The starting design is a nanobody (VHH) modelled against a bacterial CARD domain-containing protein. Everything I say here about structures and binding comes from computed predictions, with nothing measured.

Target sequence: MASIRRLKKDINYLTDEIVQHGLLINLLYQDVEDKVKDILETALEDRKELMQRVCAKKQTKGVYKQIRKDLIEKVDSSFEKLAELTK

Starting design: QVQLQESGGGLVQAGGSLRLSCTVSGRTFRNSAMGWFRQAAGKGREFVAAMSTSGGTKYHTDSVKGRFTISKDSAKNTMYLQMNSLKPEDTAVYYCAHLDLYTDGLSVSFDINWGQGTQVTVSS

In silico complex, binder last:
Amino acid sequence: MASIRRLKKDINYLTDEIVQHGLLINLLYQDVEDKVKDILETALEDRKELMQRVCAKKQTKGVYKQIRKDLIEKVDSSFEKLAELTK
Amino acid sequence: QVQLQESGGGLVQAGGSLRLSCTVSGRTFRNSAMGWFRQAAGKGREFVAAMSTSGGTKYHTDSVKGRFTISKDSAKNTMYLQMNSLKPEDTAVYYCAHLDLYTDGLSVSFDINWGQGTQVTVSS
């Protein structure tokens, strides 16, 4: 279905944006490598979990709407954590 | 292993221009960031400019904004630092930096590589 393919694309795209942002922060700021690593590993685990839910054989009504809501929440959390490293 | 080859340094009069190049070779990963740092005699290494793999995000330290521009040519795997309106206080060894991220499953690892540096000397 077209909406499922777009959701998979958004999961991957937003995860890649988190990764690229974390790389720049790690290059620009001292003593943040371990924190950036933890944030990015969380983002990669979030991607895996969201993709597993998208591809699950059992589908309930409204599941894709809930997955998209969770995606936005997880992405916002990751960017917020990265932004805290720049202060 | 990533190798960095810098070029473009030299002696220039104040107000002049130079363009530094940093060519990346060897194995690189999908996600990386690159930047320029400099170290003046007797001082610590300081950030000058950086950019992401996509080139959509660029940072310049305040003292070089409007004068220096970081850019890349992805086809040549080369990053540039265009330095205009050079001042004696820009005199330093300039280093290229390349930071790779690679993953093994869900584990993240970073690999930073530095060039050997190129001397920029700005005479008054």
């Amino acid at each position: 279905m077209a909406s499922i393919r777009r959701l998979k694309k958004d999961i991957n795209y937003l995860t890649d944006e988190i990764v690229q942002h974390g790389l720049l922060i790690n290059l620009l700021y001292q003593d943040v490598e371990d924190k950036v690593k933890d944030i990015l590993e969380t983002a990669l685990e979030d991607r895996k979990e969201l993709m597993q839910r998208v591809c699950a054989k059992k589908q309930t009504k409204g599941v894709y709407k809930q997955i998209r809501k969770d995606l936005i929440e997880k992405v916002d959390s990751s960017f917020e954590k990265l932004a805290e490293l720049t202060k | 292993q990533v190798q960095l080859q810098e070029s473009g340094g030299g002696l220039v009069q104040a107000g002049g221009s130079l363009r530094l190049s940093c060519t990346v070779s060897g194995r690189t990963f999908r996600n990386s960031a690159m930047g320029w740092f400099r170290q003046a005699a007797g001082k610590g290494r300081e950030f000058v400019a950086a950019m992401s793999t996509s080139g959509g995000t660029k940072y310049h330290t305040d003292s070089v904004k409007g004068r220096f521009t970081i850019s890349k040519d992805s086809a040549k795997n080369t990053m540039y630092l265009q330095m205009n309106s050079l001042k004696p206080e820009d005199t330093a060894v300039y280093y290229c930096a390349h930071l790779d991220l690679y993953t093994d499953g869900l584990s993240v690892s970073f690999d930073i590589n530095w060039g050997q540096g190129t001397q920029v000397t700005v005479s008054s």

Numbering runs sequentially along each chain, with no antibody scheme. The nanobody sits on a helical surface, covering the target's Leu23, Leu24, Leu27 and Leu28 with CDR1, CDR2, Leu99 and Leu101 of CDR3, and framework residues Phe37 and Phe47. Further along CDR3, Leu106, Val108 and Phe110 lie along the target's stretch from Glu33 to Lys48.

## Design 1: S107K/I112L

Predicted affinity after S107K/I112L stands above that of the starting design. Like the residues they replace, Lys107 only grazes the target's Glu41 and Leu112 its Leu27, while the binder's Val108 loses a backbone hydrogen bond to the target's Lys37. A positive charge near Glu41 may help, but the contacts don't explain the gain. This becomes the parent sequence.

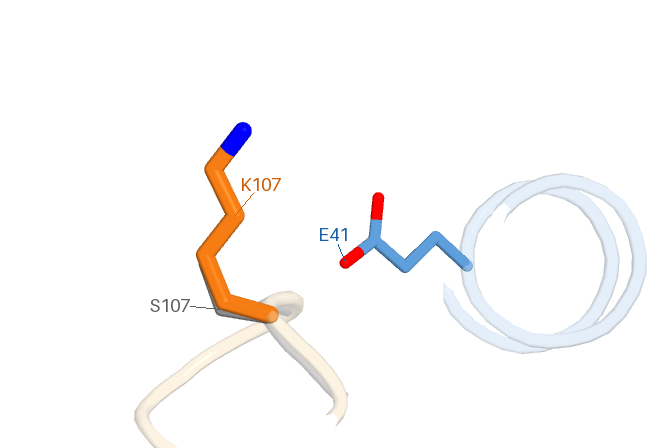
S107K beside the target's Glu41, with the old side chain gray, the new one orange and target residues blue. The close-ups each come from a single predicted structure, whose polar contacts are dashed; the text follows the consensus of the predictions, so the two can differ.

## Design 2: Y59D/K107D/F110W

Carrying Y59D/K107D/F110W, the binder forms a weaker predicted interaction than the parent sequence does. Asp107 puts a negative charge beside the target's Glu41, which probably repels it. Trp110 hydrogen-bonds to the target's Glu33 but gives up the Leu23 and Leu40 contacts that Phe110 makes. Asp59 still meets the target's Leu28, a poor partner for a carboxylate.

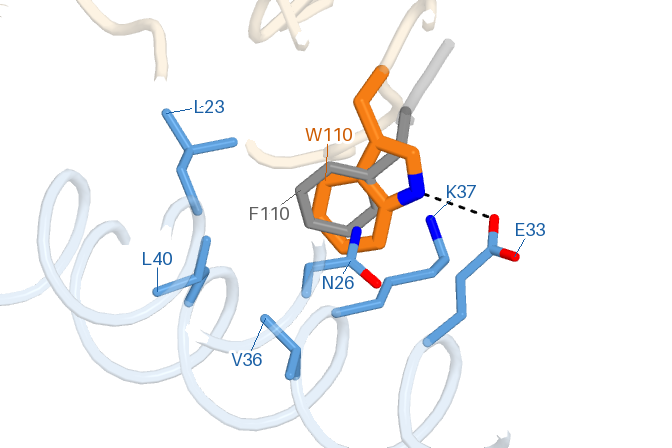
F110W with the target's Leu23, Asn26, Glu33, Val36, Lys37 and Leu40.

## Design 3: A33R/M51Y/V108R

I'd call A33R/M51Y/V108R a heavy loser for predicted binding. The complex has no reliable placement, so there are no new contacts to read. In the parent sequence, Ala33 rests against the target's Leu23 and Val108 against its Glu41, while Met51 skims its Leu24. Arginine may simply be too large and charged for alanine's spot.

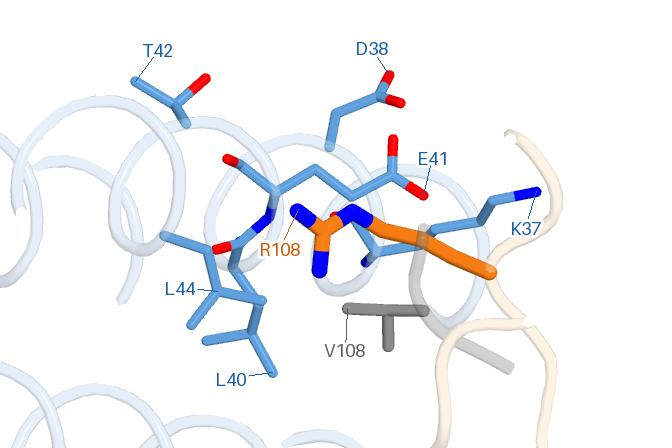
V108R laid onto the earlier design's pose, near the target's Lys37, Leu40, Glu41 and Leu44.

## Design 4: N31K/G35N/L106V

After N31K/G35N/L106V, computed affinity falls far below that of the parent sequence. Lys31 gains a salt bridge to the target's Asp16 but also approaches its positive Arg47. Asn35 presses a polar group against the target's Leu27. Val106 keeps the target's Leu44 and Glu45 but, being shorter than leucine, misses Lys48. Any of these could contribute.

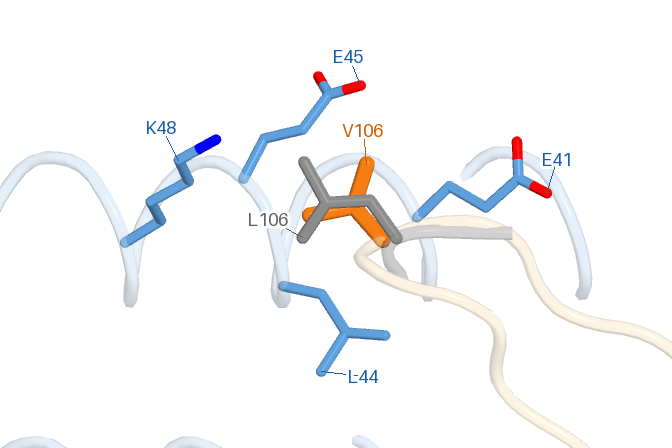
L106V with the target's Glu41, Leu44, Glu45 and Lys48.

## Design 5: M51Q/V108A/F110Q

With M51Q/V108A/F110Q, the modelled interaction is much weaker than the parent sequence's. Positions 51 and 108 keep their contacts. Gln110 hydrogen-bonds to the target's Asn26 and still touches Leu23, but leaves Glu33, Val36, Lys37 and Leu40. I suspect a polar bond is poor compensation for that much nonpolar contact.

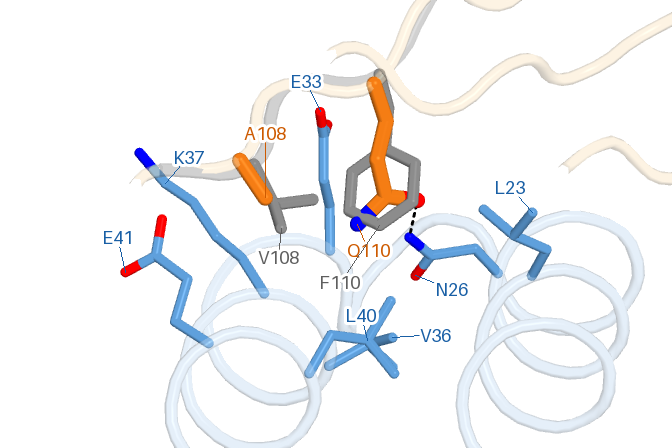
F110Q and V108A with the target's Leu23, Asn26, Glu33, Val36, Lys37, Leu40 and Glu41.

## Design 6: G55R/L101A

I'd call G55R/L101A neutral for predicted binding. Where glycine has no stable contact, Arg55 reaches the target's Tyr13 and Gln20 and forms a salt bridge with Glu17. Ala101 touches the target's Leu23, as leucine does. The changes may offset each other or both matter little, and the parent sequence stays.

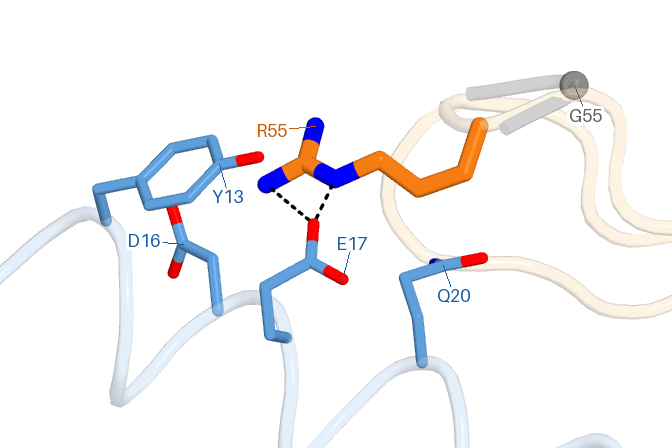
G55R with the target's Tyr13, Asp16, Glu17 and Gln20.

## Design 7: M51Q/V108R/F110Y

Expected affinity after M51Q/V108R/F110Y sits far below that of the parent sequence. Arg108 forms salt bridges with the target's Glu41 and Glu45, but the backbone hydrogen bond to Glu41 goes, and the binder's Leu106 leaves the target's Leu44 and Glu45. Tyr110 loses the target's Asn26, Glu33 and Val36, while Gln51 stays peripheral. The new charge pairs seem to come at the expense of CDR3's fit.

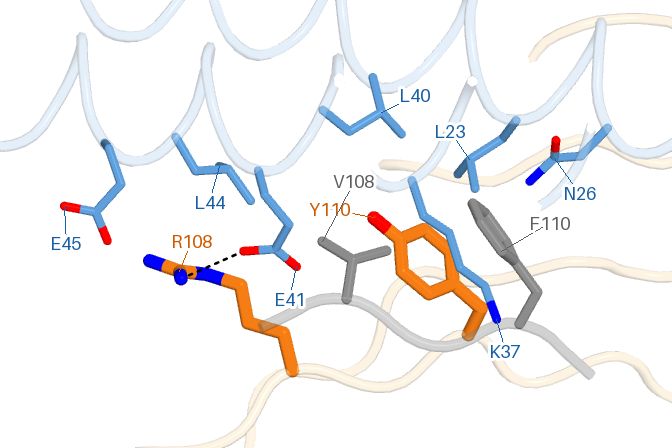
F110Y and V108R with the target's Leu23, Lys37, Leu40, Glu41, Leu44 and Glu45.

## Design 8: L99S/L101A/F110L

Carrying L99S/L101A/F110L, the binder is predicted to hold the target more strongly than the parent sequence does. Ser99 trades leucine's contacts with the target's Asn26 and Leu27 for a hydrogen bond to the Leu23 backbone, and Ala101 still touches Leu23. Leu110 releases the target's Leu23 and Leu40 but keeps Asn26, Glu33, Val36 and Lys37.

The binder's Asn31 and Ser54 also gain hydrogen bonds to the target's Gln20, so smaller side chains may let the loops settle better. This is the new parent sequence.

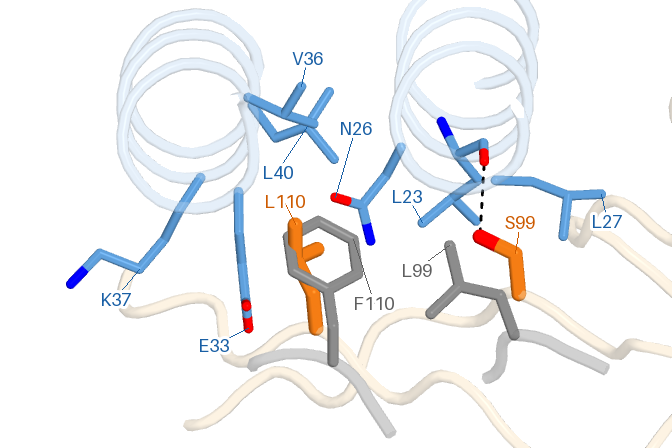
F110L and L99S with the target's Leu23, Asn26, Leu27, Glu33, Val36 and Lys37.

## Design 9: G35Y/A50P/S99N

I'd rate G35Y/A50P/S99N a major loser for modelled binding. Tyr35 meets the target's Leu27 and Pro50 its Leu24, while Asn99 lacks serine's bond to the Leu23 backbone. The pose shifts, and the binder's Ala33 comes off the target's Leu23 and Leu24. Added bulk at the centre plausibly displaces the nanobody.

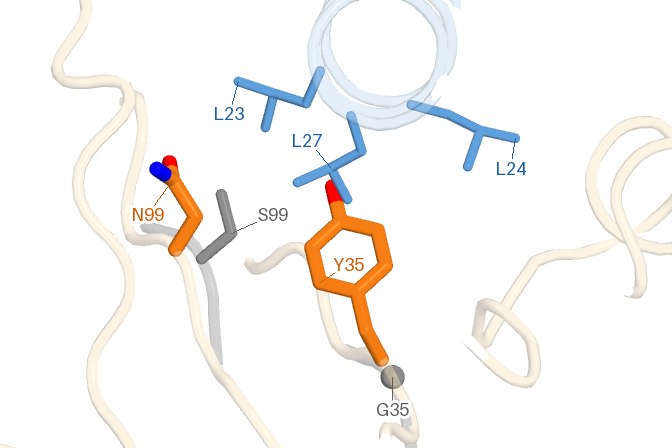
S99N and G35Y near the target's Leu23, Leu24 and Leu27, with the old binder laid onto the new pose.

## Design 10: S32P/L106M/V108T

Predicted affinity after S32P/L106M/V108T ends up far below that of the parent sequence. Met106 abandons the target's Leu44, Glu45 and Lys48. Thr108, a polar counterpart of valine, keeps the backbone bond to the target's Glu41 but loses Lys37 and Leu40. Pro32 has no lasting contact, and the binder's hydrogen bonds to the target's Gln20 vanish, so both ends of the interface appear to loosen.

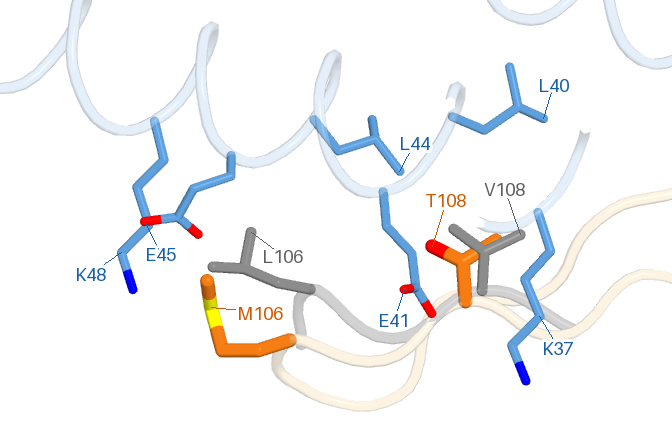
V108T and L106M with the target's Lys37, Leu40, Glu41, Leu44, Glu45 and Lys48.

## Design 11: N31F/Y59L/L106F

With N31F/Y59L/L106F, the computed interaction is weaker than the parent sequence's. Phe106 keeps leucine's partners, so the cost may lie elsewhere. Phe31 lies against the target's Asp16, Val19 and Gln20 but cannot make asparagine's hydrogen bond, and Leu59 hardly reaches the target's Leu28. The binder's Ser99 also switches its bond from the target's Leu23 backbone to Asn26.

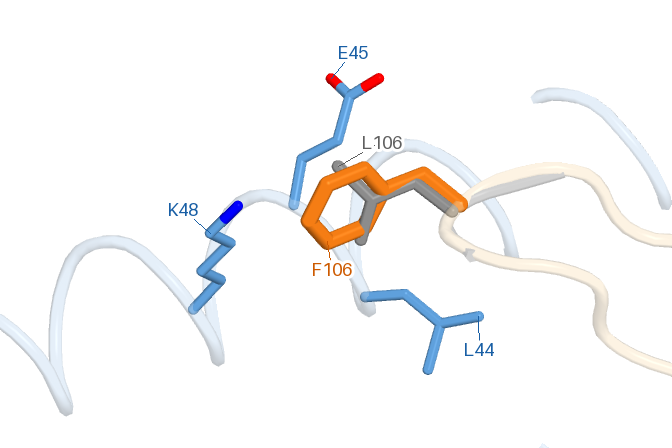
L106F with the target's Leu44, Glu45 and Lys48.

## Design 12: A50L/M51L/T57N

I'd call A50L/M51L/T57N a big loser for expected binding. Leu50 makes fuller contact than alanine with the target's Leu24 and Leu28, but the binder's Tyr59 loses Leu28, and neither Leu51 nor Asn57 keeps hold of Leu24. The larger side chain at 50 may crowd its neighbours off the patch.

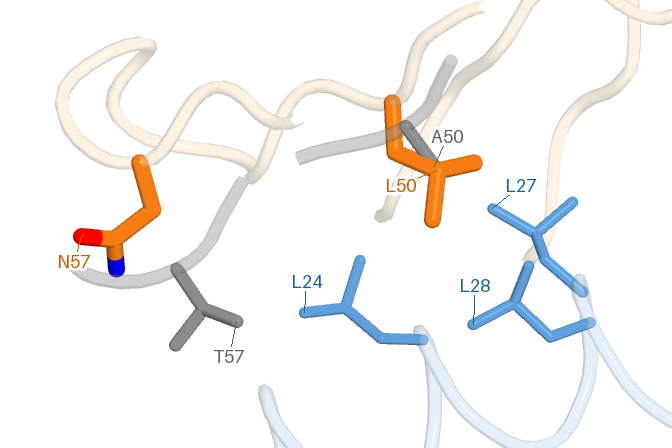
A50L and T57N with the target's Leu24, Leu27 and Leu28.

## Design 13: S52L/T53V/S99T

Modelled affinity after S52L/T53V/S99T is below that of the parent sequence. Leu52 adds contact with the target's Leu24, while Val53 loses touch with its Gln20. Thr99 reaches the target's Leu27 and bonds to Asn26 instead of the Leu23 backbone. The binder's hydrogen bonds to the target's Gln20 also go, and these losses may outweigh the added hydrophobic contact.

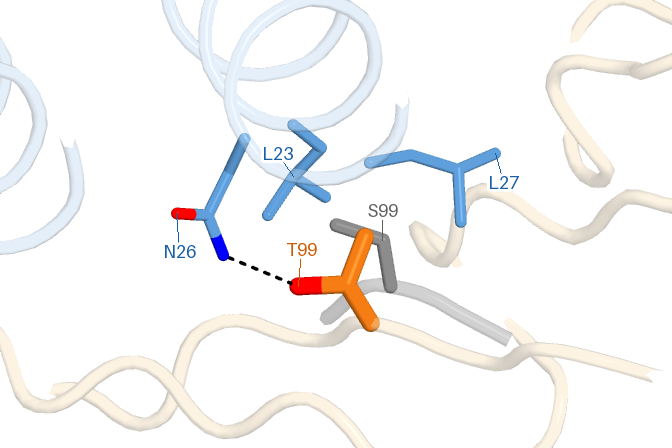
S99T with the target's Leu23, Asn26 and Leu27.

## Design 14: D100G/T103L/V108P

Carrying D100G/T103L/V108P, the binder makes a weaker predicted interaction than the parent sequence does. Gly100 stays marginal, and Leu103 gains firm contact with the target's Val19 and Leu44. Proline has no backbone NH, however, and position 108 loses its hydrogen bond to the target's Glu41. The binder's Leu106 also leaves the target's Leu44, Glu45 and Lys48, suggesting a distorted loop.

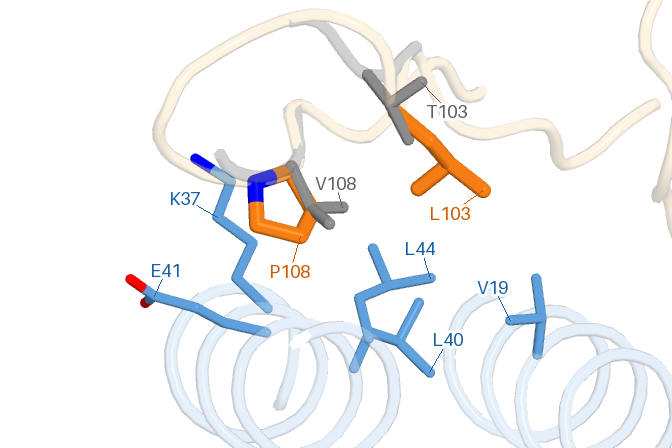
V108P and T103L with the target's Val19, Lys37, Leu40, Glu41 and Leu44.

## Design 15: G55R/D100S/T103I

I'd call G55R/D100S/T103I a winner for predicted binding. Arg55 lies against the target's Tyr13 and pairs with Glu17, and Ile103 sits firmly on the target's Leu44, which threonine only brushes. Ser100 adds no contact but removes a negative charge near an acidic surface.

The binder's Ser99 and Leu112 gain the target's Leu27, though Asn31 and the Ser54 backbone lose their bonds to its Gln20. Since G55R also appears in a neutral design, I wouldn't credit it alone. This becomes the parent sequence.

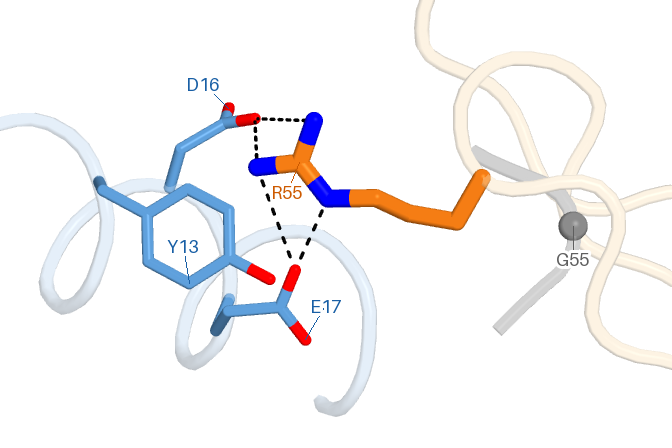
G55R with the target's Tyr13, Asp16 and Glu17.

## Design 16: N31D/S32Y/K107R

Computed affinity after N31D/S32Y/K107R is level with that of the parent sequence. Arg107 turns lysine's glancing contact with the target's Glu41 into a salt bridge, Asp31 meets the target's Val19, and Tyr32 is as peripheral as serine. Exposed salt bridges often add little because they compete with water. The parent sequence stays.

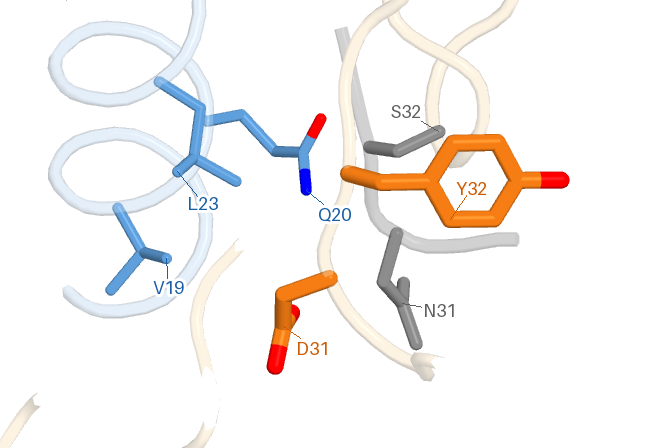
N31D and S32Y with the target's Val19, Gln20 and Leu23.

## Design 17: Y59Q/V108T/L110I

With Y59Q/V108T/L110I, the predicted interaction is far weaker than the parent sequence's. Gln59 gives up the target's Leu24, Thr108 loses Leu40 and the backbone bond to Glu41, and Ile110 trades Glu33 for Leu23. The binder's Leu106 and Ser99 also lose their holds on the target's Leu44 and Leu23 backbone, respectively. Even modest changes in shape and polarity seem able to unseat CDR3.

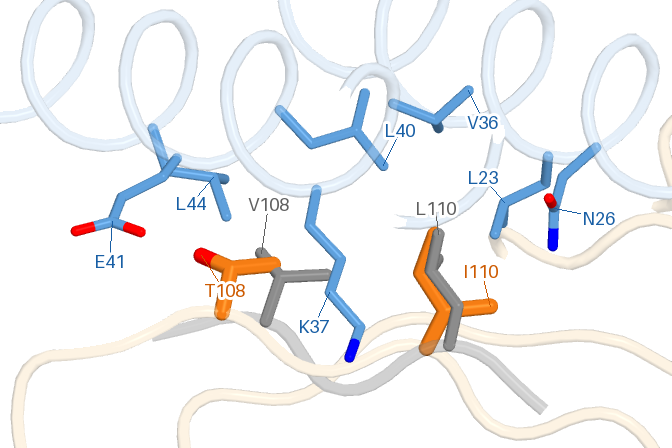
L110I and V108T with the target's Leu23, Val36, Lys37, Leu40, Glu41 and Leu44.

## What the target wants

The best overall is design 15, carrying G55R/L99S/D100S/L101A/T103I/S107K/F110L/I112L. It has a confidently modelled interface and far better predicted binding than the start.

Final sequence: QVQLQESGGGLVQAGGSLRLSCTVSGRTFRNSAMGWFRQAAGKGREFVAAMSTSRGTKYHTDSVKGRFTISKDSAKNTMYLQMNSLKPEDTAVYYCAHSSAYIDGLKVSLDLNWGQGTQVTVSS

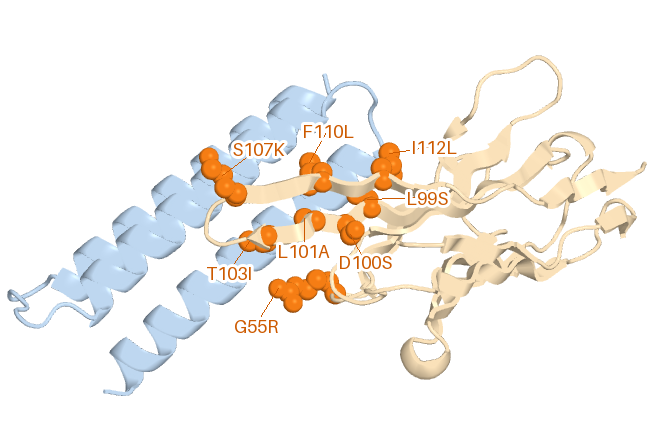
The final complex, with the target pale blue, the binder pale orange and side chains that differ from the start as orange spheres.

Every design combines changes, so preferences at single positions are inferences. Over the target's Leu23, Leu24, Leu27 and Leu28, the predictions favor hydrophobic cover from the binder's Ala33, Phe37, Phe47, Tyr59 and Leu112. They favor small residues at binder positions 33, 35 and 50, and a serine at 99 that can bond to the target's Leu23 backbone.

Along the target's Glu33 to Lys48 stretch, they favor aliphatic side chains: the binder's Ile103, Leu106, Val108 and Leu110, with the backbone at 108 bonded to the target's Glu41. Every design replacing Tyr59, Leu106 or Val108 is predicted to bind more weakly. Positive charge suits the edges, at binder position 55 by the target's Glu17 and at 107 by its Glu41, although extra salt bridges guarantee nothing.

The predictions argue against bulk over the central leucines, an acid at binder position 107, proline or polar side chains at 108, and trading the nonpolar fit at 110 for a hydrogen bond.